The site on this Hpt domain-containing protein from Eubacteriales posed a problem of mixed chemistry. Its largely helical surface set acidic and basic side chains among amides and small hydrophobic patches, so a binder had to repay the cost of stripping water from polar groups while also fitting the nonpolar ones.

The target sequence: MDQDVFLQQLAKAGVNTEQAIGRFMGNTALFLRFMQRLPEALRFAEIRKALGEQDDENFYMLVHTLKGTAANLAAEELAECAQAILVEYRTSGFKHMHKLDSLLRETELESERLSKVLRNLDGVAENG

The starting antibody Fv: VH: EVQLVESGGVLVKPGGSLKLSCAASGFTFSTYRMSWVRQTPEKRLEWVATISGNGKRIYYTDDVKGRFTVSRDNARNNLFLQMSHLRSEDTGIYYCSRLSSDSSDDFWGRGTTLTVSS VL: DIQMTQSPTSLSVSVGETVTITCRISENVYNDLAWYQQKEGKSPQLLVYAASNLADGVPSRFSGSGSGTQYSLKINSLQSEDFGNYYCQHGEYYPYTFGGGTKVEIK

Co-folded model of the target and the binder:
Amino acid sequence: MDQDVFLQQLAKAGVNTEQAIGRFMGNTALFLRFMQRLPEALRFAEIRKALGEQDDENFYMLVHTLKGTAANLAAEELAECAQAILVEYRTSGFKHMHKLDSLLRETELESERLSKVLRNLDGVAENG
Amino acid sequence: EVQLVESGGVLVKPGGSLKLSCAASGFTFSTYRMSWVRQTPEKRLEWVATISGNGKRIYYTDDVKGRFTVSRDNARNNLFLQMSHLRSEDTGIYYCSRLSSDSSDDFWGRGTTLTVSS
Amino acid sequence: DIQMTQSPTSLSVSVGETVTITCRISENVYNDLAWYQQKEGKSPQLLVYAASNLADGVPSRFSGSGSGTQYSLKINSLQSEDFGNYYCQHGEYYPYTFGGGTKVEIK
Repeated sequence: MDQDVFLQQLAKAGVNTEQAIGRFMGNTALFLRFMQRLPEALRFAEIRKALGEQDDENFYMLVHTLKGTAANLAAEELAECAQAILVEYRTSGFKHMHKLDSLLRETELESERLSKVLRNLDGVAENG
Repeated sequence: EVQLVESGGVLVKPGGSLKLSCAASGFTFSTYRMSWVRQTPEKRLEWVATISGNGKRIYYTDDVKGRFTVSRDNARNNLFLQMSHLRSEDTGIYYCSRLSSDSSDDFWGRGTTLTVSS
Repeated sequence: DIQMTQSPTSLSVSVGETVTITCRISENVYNDLAWYQQKEGKSPQLLVYAASNLADGVPSRFSGSGSGTQYSLKINSLQSEDFGNYYCQHGEYYPYTFGGGTKVEIK
């Protein structure tokens, strides 16, 4: 796949590719290598466990780490999804569990959208 | 070159309505979250609103919730701020911004001045 | 909301002096902290992002430091073009907030 076409697909999936390449000093190949590992680093299973247990210590830190990981790779839409969880949590704690669950589901969906684009680069698209 | 050009600031009476516009160029507008930041006559900076690149996630400072609506037109590279029920404390310079505290991509327009006065 | 307290509120200094501005924050912002310079009649311009990284084109006499709830901006050997207002801003979570500003003016 042509690198420019892949960058366009990432941009449609909510990645600010201009910012990312600038952050990587113009090294697009290095950026793409880190981007491909992003989905493995997000720890959604641990976040869901902390939500279900209403674990004040871990829930905030896990979601904050997800936001930071996404933001470092300019996955802006994913980072904004995580931000919405943090805003709700800091406003109301666990009082609105259905809203937190919905926001987490939206974050998971955004991550899956990105993962589908990343699989196309490897030629391992299961639904393709 | 990145450009952000705000327009629409005028004198408005309390209770009035106004729409600010920001024309963006020199970058891929749809991939950047965009913000409105205002500066009061006392020189305080106040974040007003942010809208994500795809427009799905929108946040407002508490002062303006229910009165202000941010929107974007990614086909035409425009950011908007629709304001209603204006108050004297809304007076200030309104900046269209690629507000960023974690990258060198931060960029602010020159601002447009809103005065809310009887 | 995260409270941001800048000190000092103003400084009267001479060219060549070293200036330090401090931003105290009501909670940890995990280095998601920016410093801005605003000259009279201009929009704010980014100096430092992520607490310690100089923005593109910013002179090396500027430096940012700190972590957690306290951050500083340092101007070594202040130049005549450095007079103006300085603001800190956190990007940890919405709402974003700014410090109250520090006016740096010629003695």

Binding was never measured; every structure and outcome here came from computational prediction. H: and L: mark the binder's heavy and light chains, each numbered sequentially, and unprefixed residues belong to the target. Each candidate was compared with the template, the best design up to that point.

The first candidate changed L:tyrosine 30 to histidine and L:tyrosine 93 to phenylalanine. In short, binding was predicted to improve. In CDR-L1, L:Tyr30 had lain against Tyr60, Met61 and His64, whereas the smaller histidine touched only His64. In CDR-L3, L:Phe93 gave up a hydrogen bond to Arg90 but stayed against it and added Tyr60 and Leu86, plausible partners for a nonpolar ring. Neither replacement could be credited alone, and both entered the template.

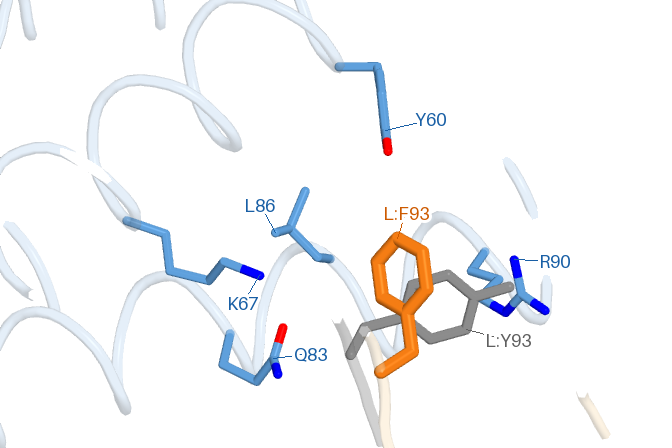
L:tyrosine 93 to phenylalanine near Tyr60, Leu86 and Arg90, with the old side chain gray, the new one orange and target residues blue. Only one of the repeated predictions is pictured each time, with dashes for its possible hydrogen bonds; the text counts only contacts that most of the models share.

With L:glutamate 92 changed to leucine, the modelled association was far less favorable than the template's. This CDR-L3 glutamate had hydrogen-bonded to His64, with backbone-mediated bonds to Lys67 and Gln83. The variant found no reliable pose, suggesting that a hydrocarbon side chain ill suited such polar neighbors.

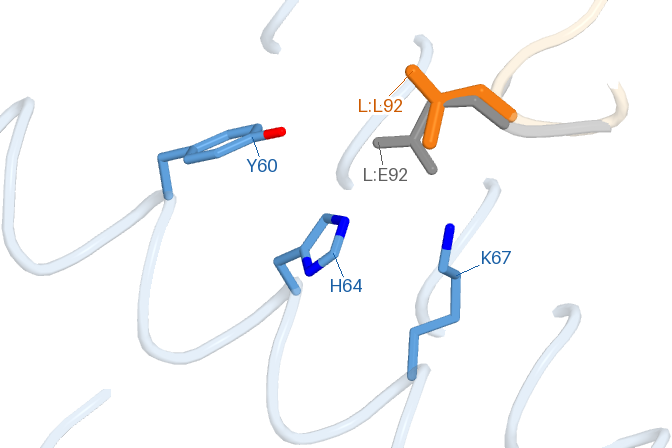
L:glutamate 92 to leucine near Tyr60, His64 and Lys67, with the variant laid onto the earlier pose.

The binder with H:threonine 31 changed to isoleucine was predicted to fall far short of the template. The CDR-H1 threonine had rested against Ala11 and the loop residue Asn16, and the variant could not be placed with confidence. Extra bulk or the missing hydroxyl may have been responsible.

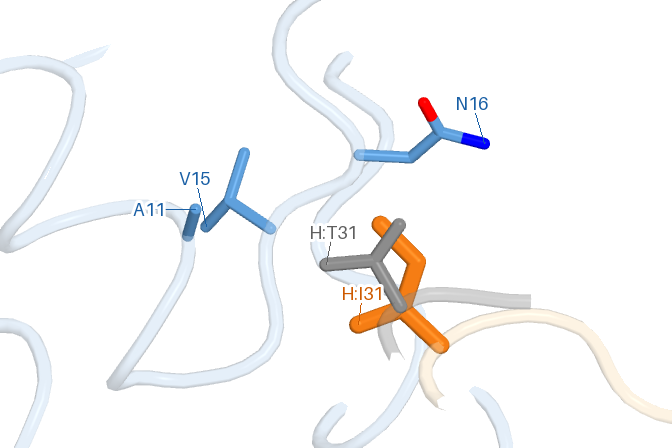
H:threonine 31 to isoleucine beside Ala11, Val15 and Asn16.

For H:threonine 31 to glycine with H:aspartate 105 to glutamate, the prediction was much weaker binding. Glycine traded the packing against Ala11 and Asn16 for a backbone hydrogen bond to Asn16, while the longer acid in CDR-H3 kept the aspartate's hydrogen bond and packing with Gln19. Lost packing was a possible cause, but the two effects were not separated.

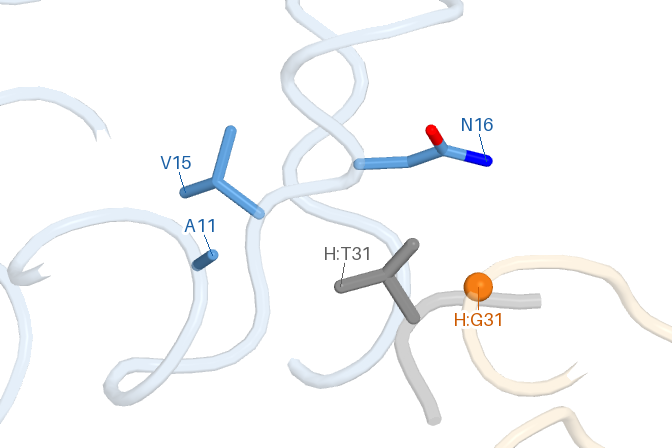
H:threonine 31 to glycine beside Ala11, Val15 and Asn16.

Changing H:tyrosine 32 to leucine gave a variant expected to associate far less readily. The CDR-H1 ring had lain against Asn16, and with leucine no dependable complex emerged. A branched aliphatic group perhaps could not stand in for a flat aromatic face.

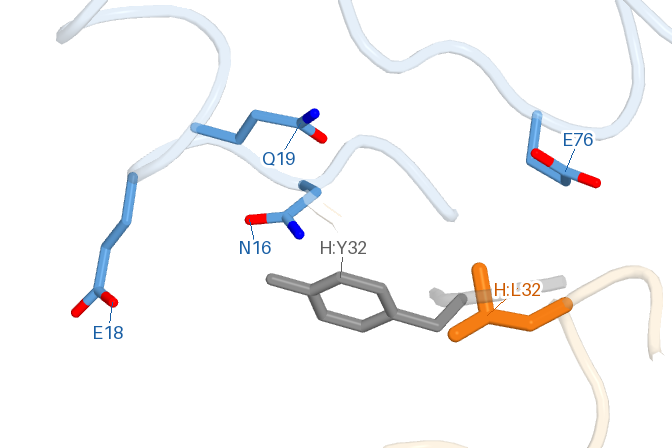
H:tyrosine 32 to leucine near Asn16, Glu18, Gln19 and Glu76.

The binder with H:tyrosine 32 changed to asparagine also underperformed the template badly in the model. The amide formed a hydrogen bond to Asn16 where the ring had packed, apparently a poor exchange for the broader surface.

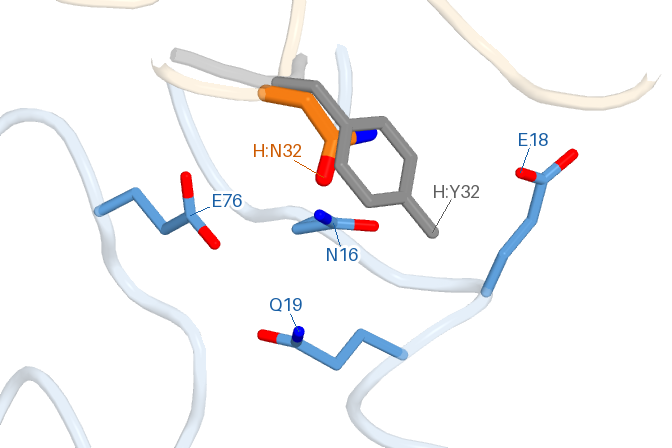
H:tyrosine 32 to asparagine near Asn16, Glu18, Gln19 and Glu76.

Pairing H:threonine 31 to glycine with H:asparagine 54 to arginine came down to far worse predicted binding. Glycine left Ala11 and Asn16 and only grazed Glu76. In CDR-H2, arginine kept the backbone bond and packing with Glu77 but lost asparagine's other hydrogen bond to it. It gained a salt bridge to Glu110 while approaching the like charge of Arg113. Both glycine-bearing candidates had fared poorly, which cast suspicion on that replacement without isolating it.

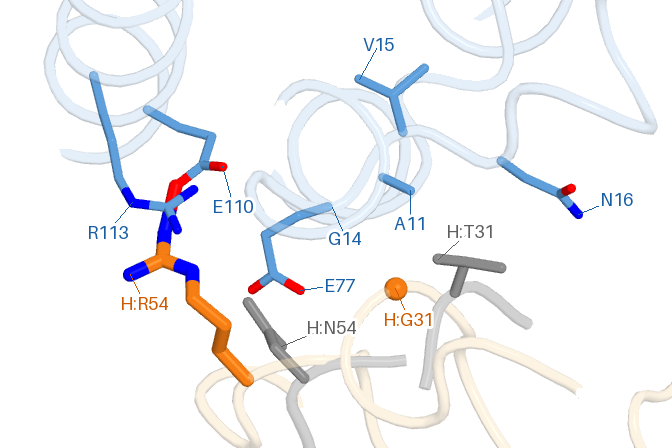
H:asparagine 54 to arginine and H:threonine 31 to glycine, with Ala11, Asn16, Glu77, Glu110 and Arg113.

The variant with H:arginine 33 changed to valine was computed to engage the target much less readily. The CDR-H1 arginine had formed a salt bridge with Glu80, and valine yielded no trustworthy pose. A short, neutral side chain presumably could neither reach nor complement this acidic patch.

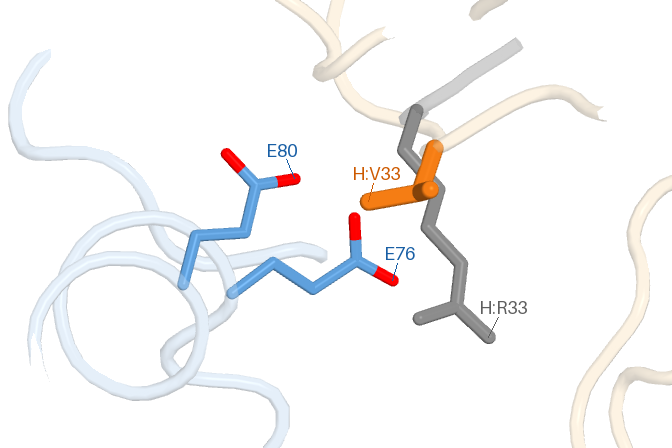
H:arginine 33 to valine facing Glu76 and Glu80.

The binder with L:tyrosine 94 changed to alanine was predicted to trail the template by a wide margin. This CDR-L3 tyrosine had hydrogen-bonded to Glu80 and covered Gln83 and Val87, whereas alanine merely brushed Gln83. New packing of H:Ser52 against Glu80 evidently did not make up for the ring and its hydroxyl.

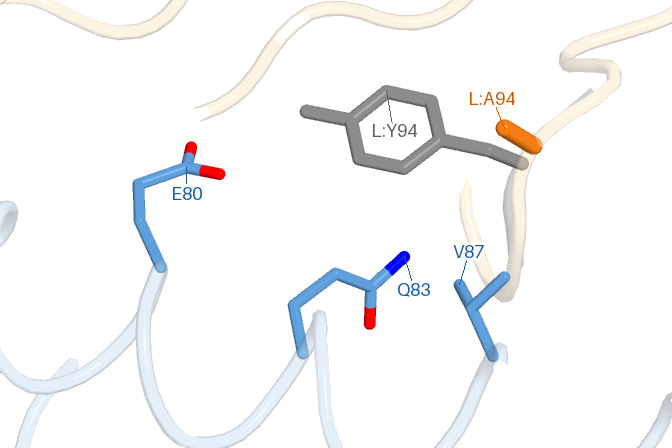
L:tyrosine 94 to alanine near Glu80, Gln83 and Val87.

For H:tyrosine 32 to aspartate, the expectation was far poorer binding. The ring's contact with Asn16 gave way to no settled pose. Nearby Glu18 may have repelled the acid, but since nonpolar, neutral polar and charged substitutes had all fared badly, loss of the ring was the simpler inference.

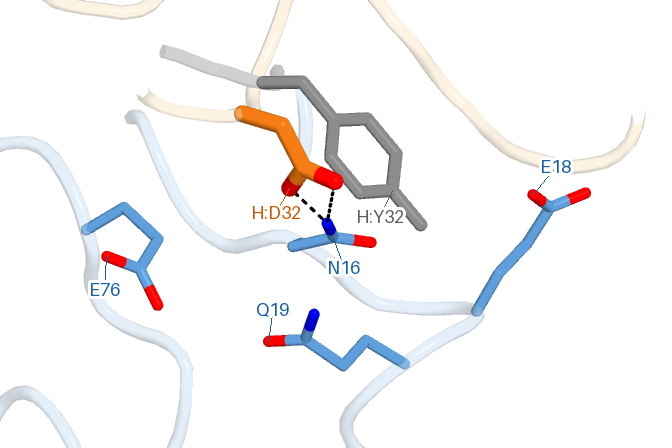
H:tyrosine 32 to aspartate near Asn16, Glu18, Gln19 and Glu76.

With H:aspartate 102 changed to asparagine, the binder was predicted to associate more readily than the template. The CDR-H3 aspartate had scarcely reached Arg23; asparagine made a backbone hydrogen bond to it, and H:Ser103 gained packing against Gln19. Removing an acid near an arginine might seem costly, but no salt bridge had been present, and the amide may have let the loop settle more closely. This candidate became the template.

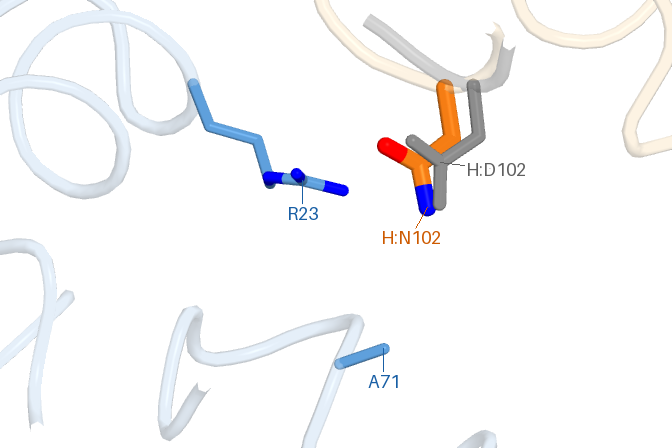
H:aspartate 102 to asparagine near Arg23 and Ala71.

The binder with H:serine 104 changed to alanine underperformed the template in the prediction. Neither residue at this CDR-H3 position touched the target consistently, so the effect was probably indirect. H:Ser101 gained hydrogen bonds to Gln19, while H:Thr31 lost its contact with Ala11, H:Asn54 its backbone bond to Glu77 and H:Arg57 its contact with Ala84.

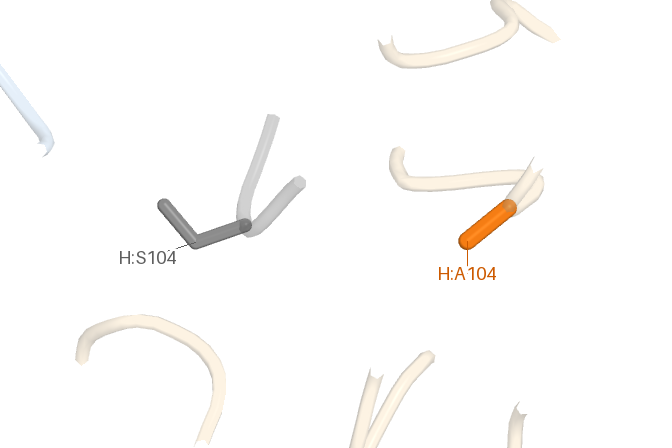
H:serine 104 to alanine, with the old binder laid onto the new pose and no target residue close enough to draw.

The short version for H:tyrosine 59 to phenylalanine was better predicted binding. In the template, this CDR-H2 tyrosine had touched only Val87, whereas phenylalanine spread across Glu80, Gln83, Ala84 and Val87. Shedding the hydroxyl probably let the ring lie closer along the helix. H:Ser52 gained a hydrogen bond to Glu77, and H:Arg33 lost its salt bridges to Glu76 and Glu80 while remaining against both. The replacement joined the template.

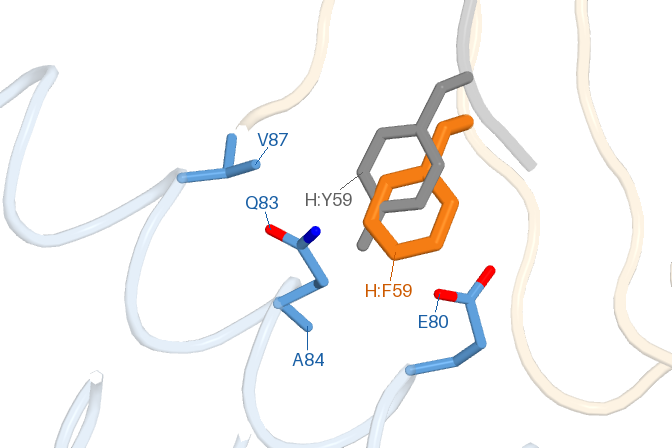
H:tyrosine 59 to phenylalanine beside Glu80, Gln83, Ala84 and Val87.

The variant with H:threonine 31 changed to asparagine was expected to associate about as readily as the template. It lost Ala11 but stayed against Asn16 and added a backbone hydrogen bond there, while H:Tyr32 bonded to Glu18. A modest polar side chain thus seemed sufficient, and the threonine was retained.

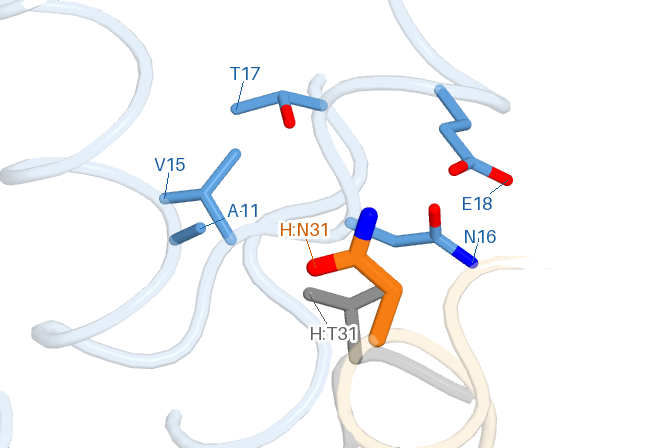
H:threonine 31 to asparagine near Ala11, Asn16 and Glu18.

The binder with H:aspartate 105 changed to tyrosine and L:glutamate 27 to isoleucine was modelled as weaker than the template. Tyrosine made no lasting contact where aspartate had hydrogen-bonded to Gln19, and H:Ser103 lost its bond to Gln19 too. In CDR-L1, isoleucine only skimmed Arg90, which had been glutamate's salt-bridge partner. Either loss could have mattered.

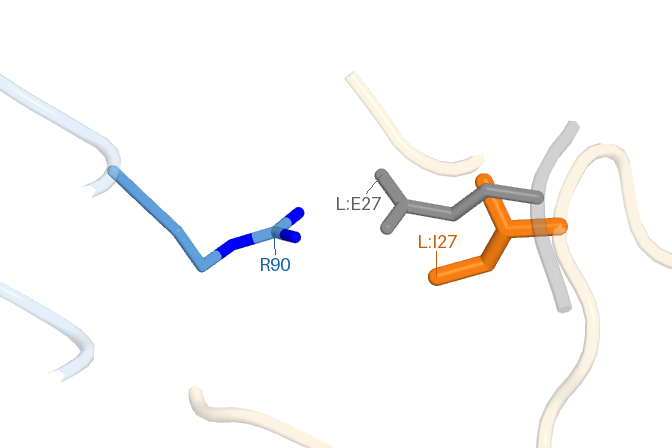
L:glutamate 27 to isoleucine beside Arg90.

The best design overall therefore carried L:His30, L:Phe93, H:Asn102 and H:Phe59. Its interface was modelled with confidence, and its predicted binding was far better than the starting antibody's, although the bond from H:Asn102 to Arg23 did not persist.

Its sequence: VH: EVQLVESGGVLVKPGGSLKLSCAASGFTFSTYRMSWVRQTPEKRLEWVATISGNGKRIFYTDDVKGRFTVSRDNARNNLFLQMSHLRSEDTGIYYCSRLSSNSSDDFWGRGTTLTVSS VL: DIQMTQSPTSLSVSVGETVTITCRISENVHNDLAWYQQKEGKSPQLLVYAASNLADGVPSRFSGSGSGTQYSLKINSLQSEDFGNYYCQHGEFYPYTFGGGTKVEIK

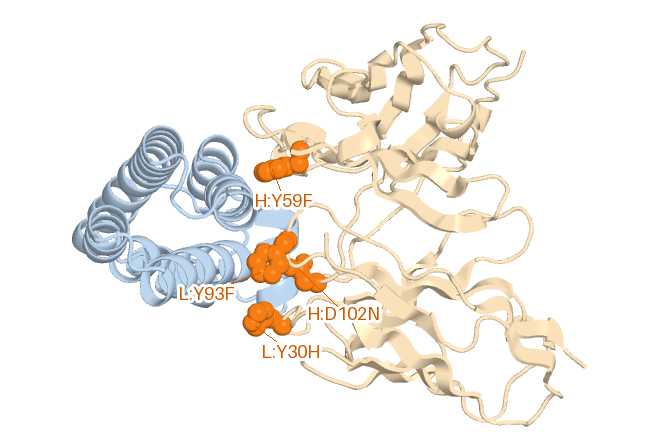
The whole final complex, with the target pale blue, the binder pale orange and side chains that differ from the start as orange spheres.

The predictions favored aromatic rings at H:32 against Asn16 and along the helix from Glu80 to Val87, with tyrosine at L:94 to bond to Glu80 and phenylalanine at H:59 to pack. They also favored a long, basic side chain at H:33 facing Glu76 and Glu80, glutamate at L:92 beside His64 and Lys67, a modest polar residue at H:31, and amide over acid at H:102. L:His30 and L:Phe93 were supported only as a pair, and paired replacements likewise gave tentative support for keeping H:Asn54 at Glu77, H:Asp105 at Gln19 and L:Glu27 at Arg90. They disfavored removing the rings at H:32 and L:94, putting aliphatic groups at H:31, H:33 or L:92, and trading H:Ser104 for alanine, even though it made no steady contact with the target.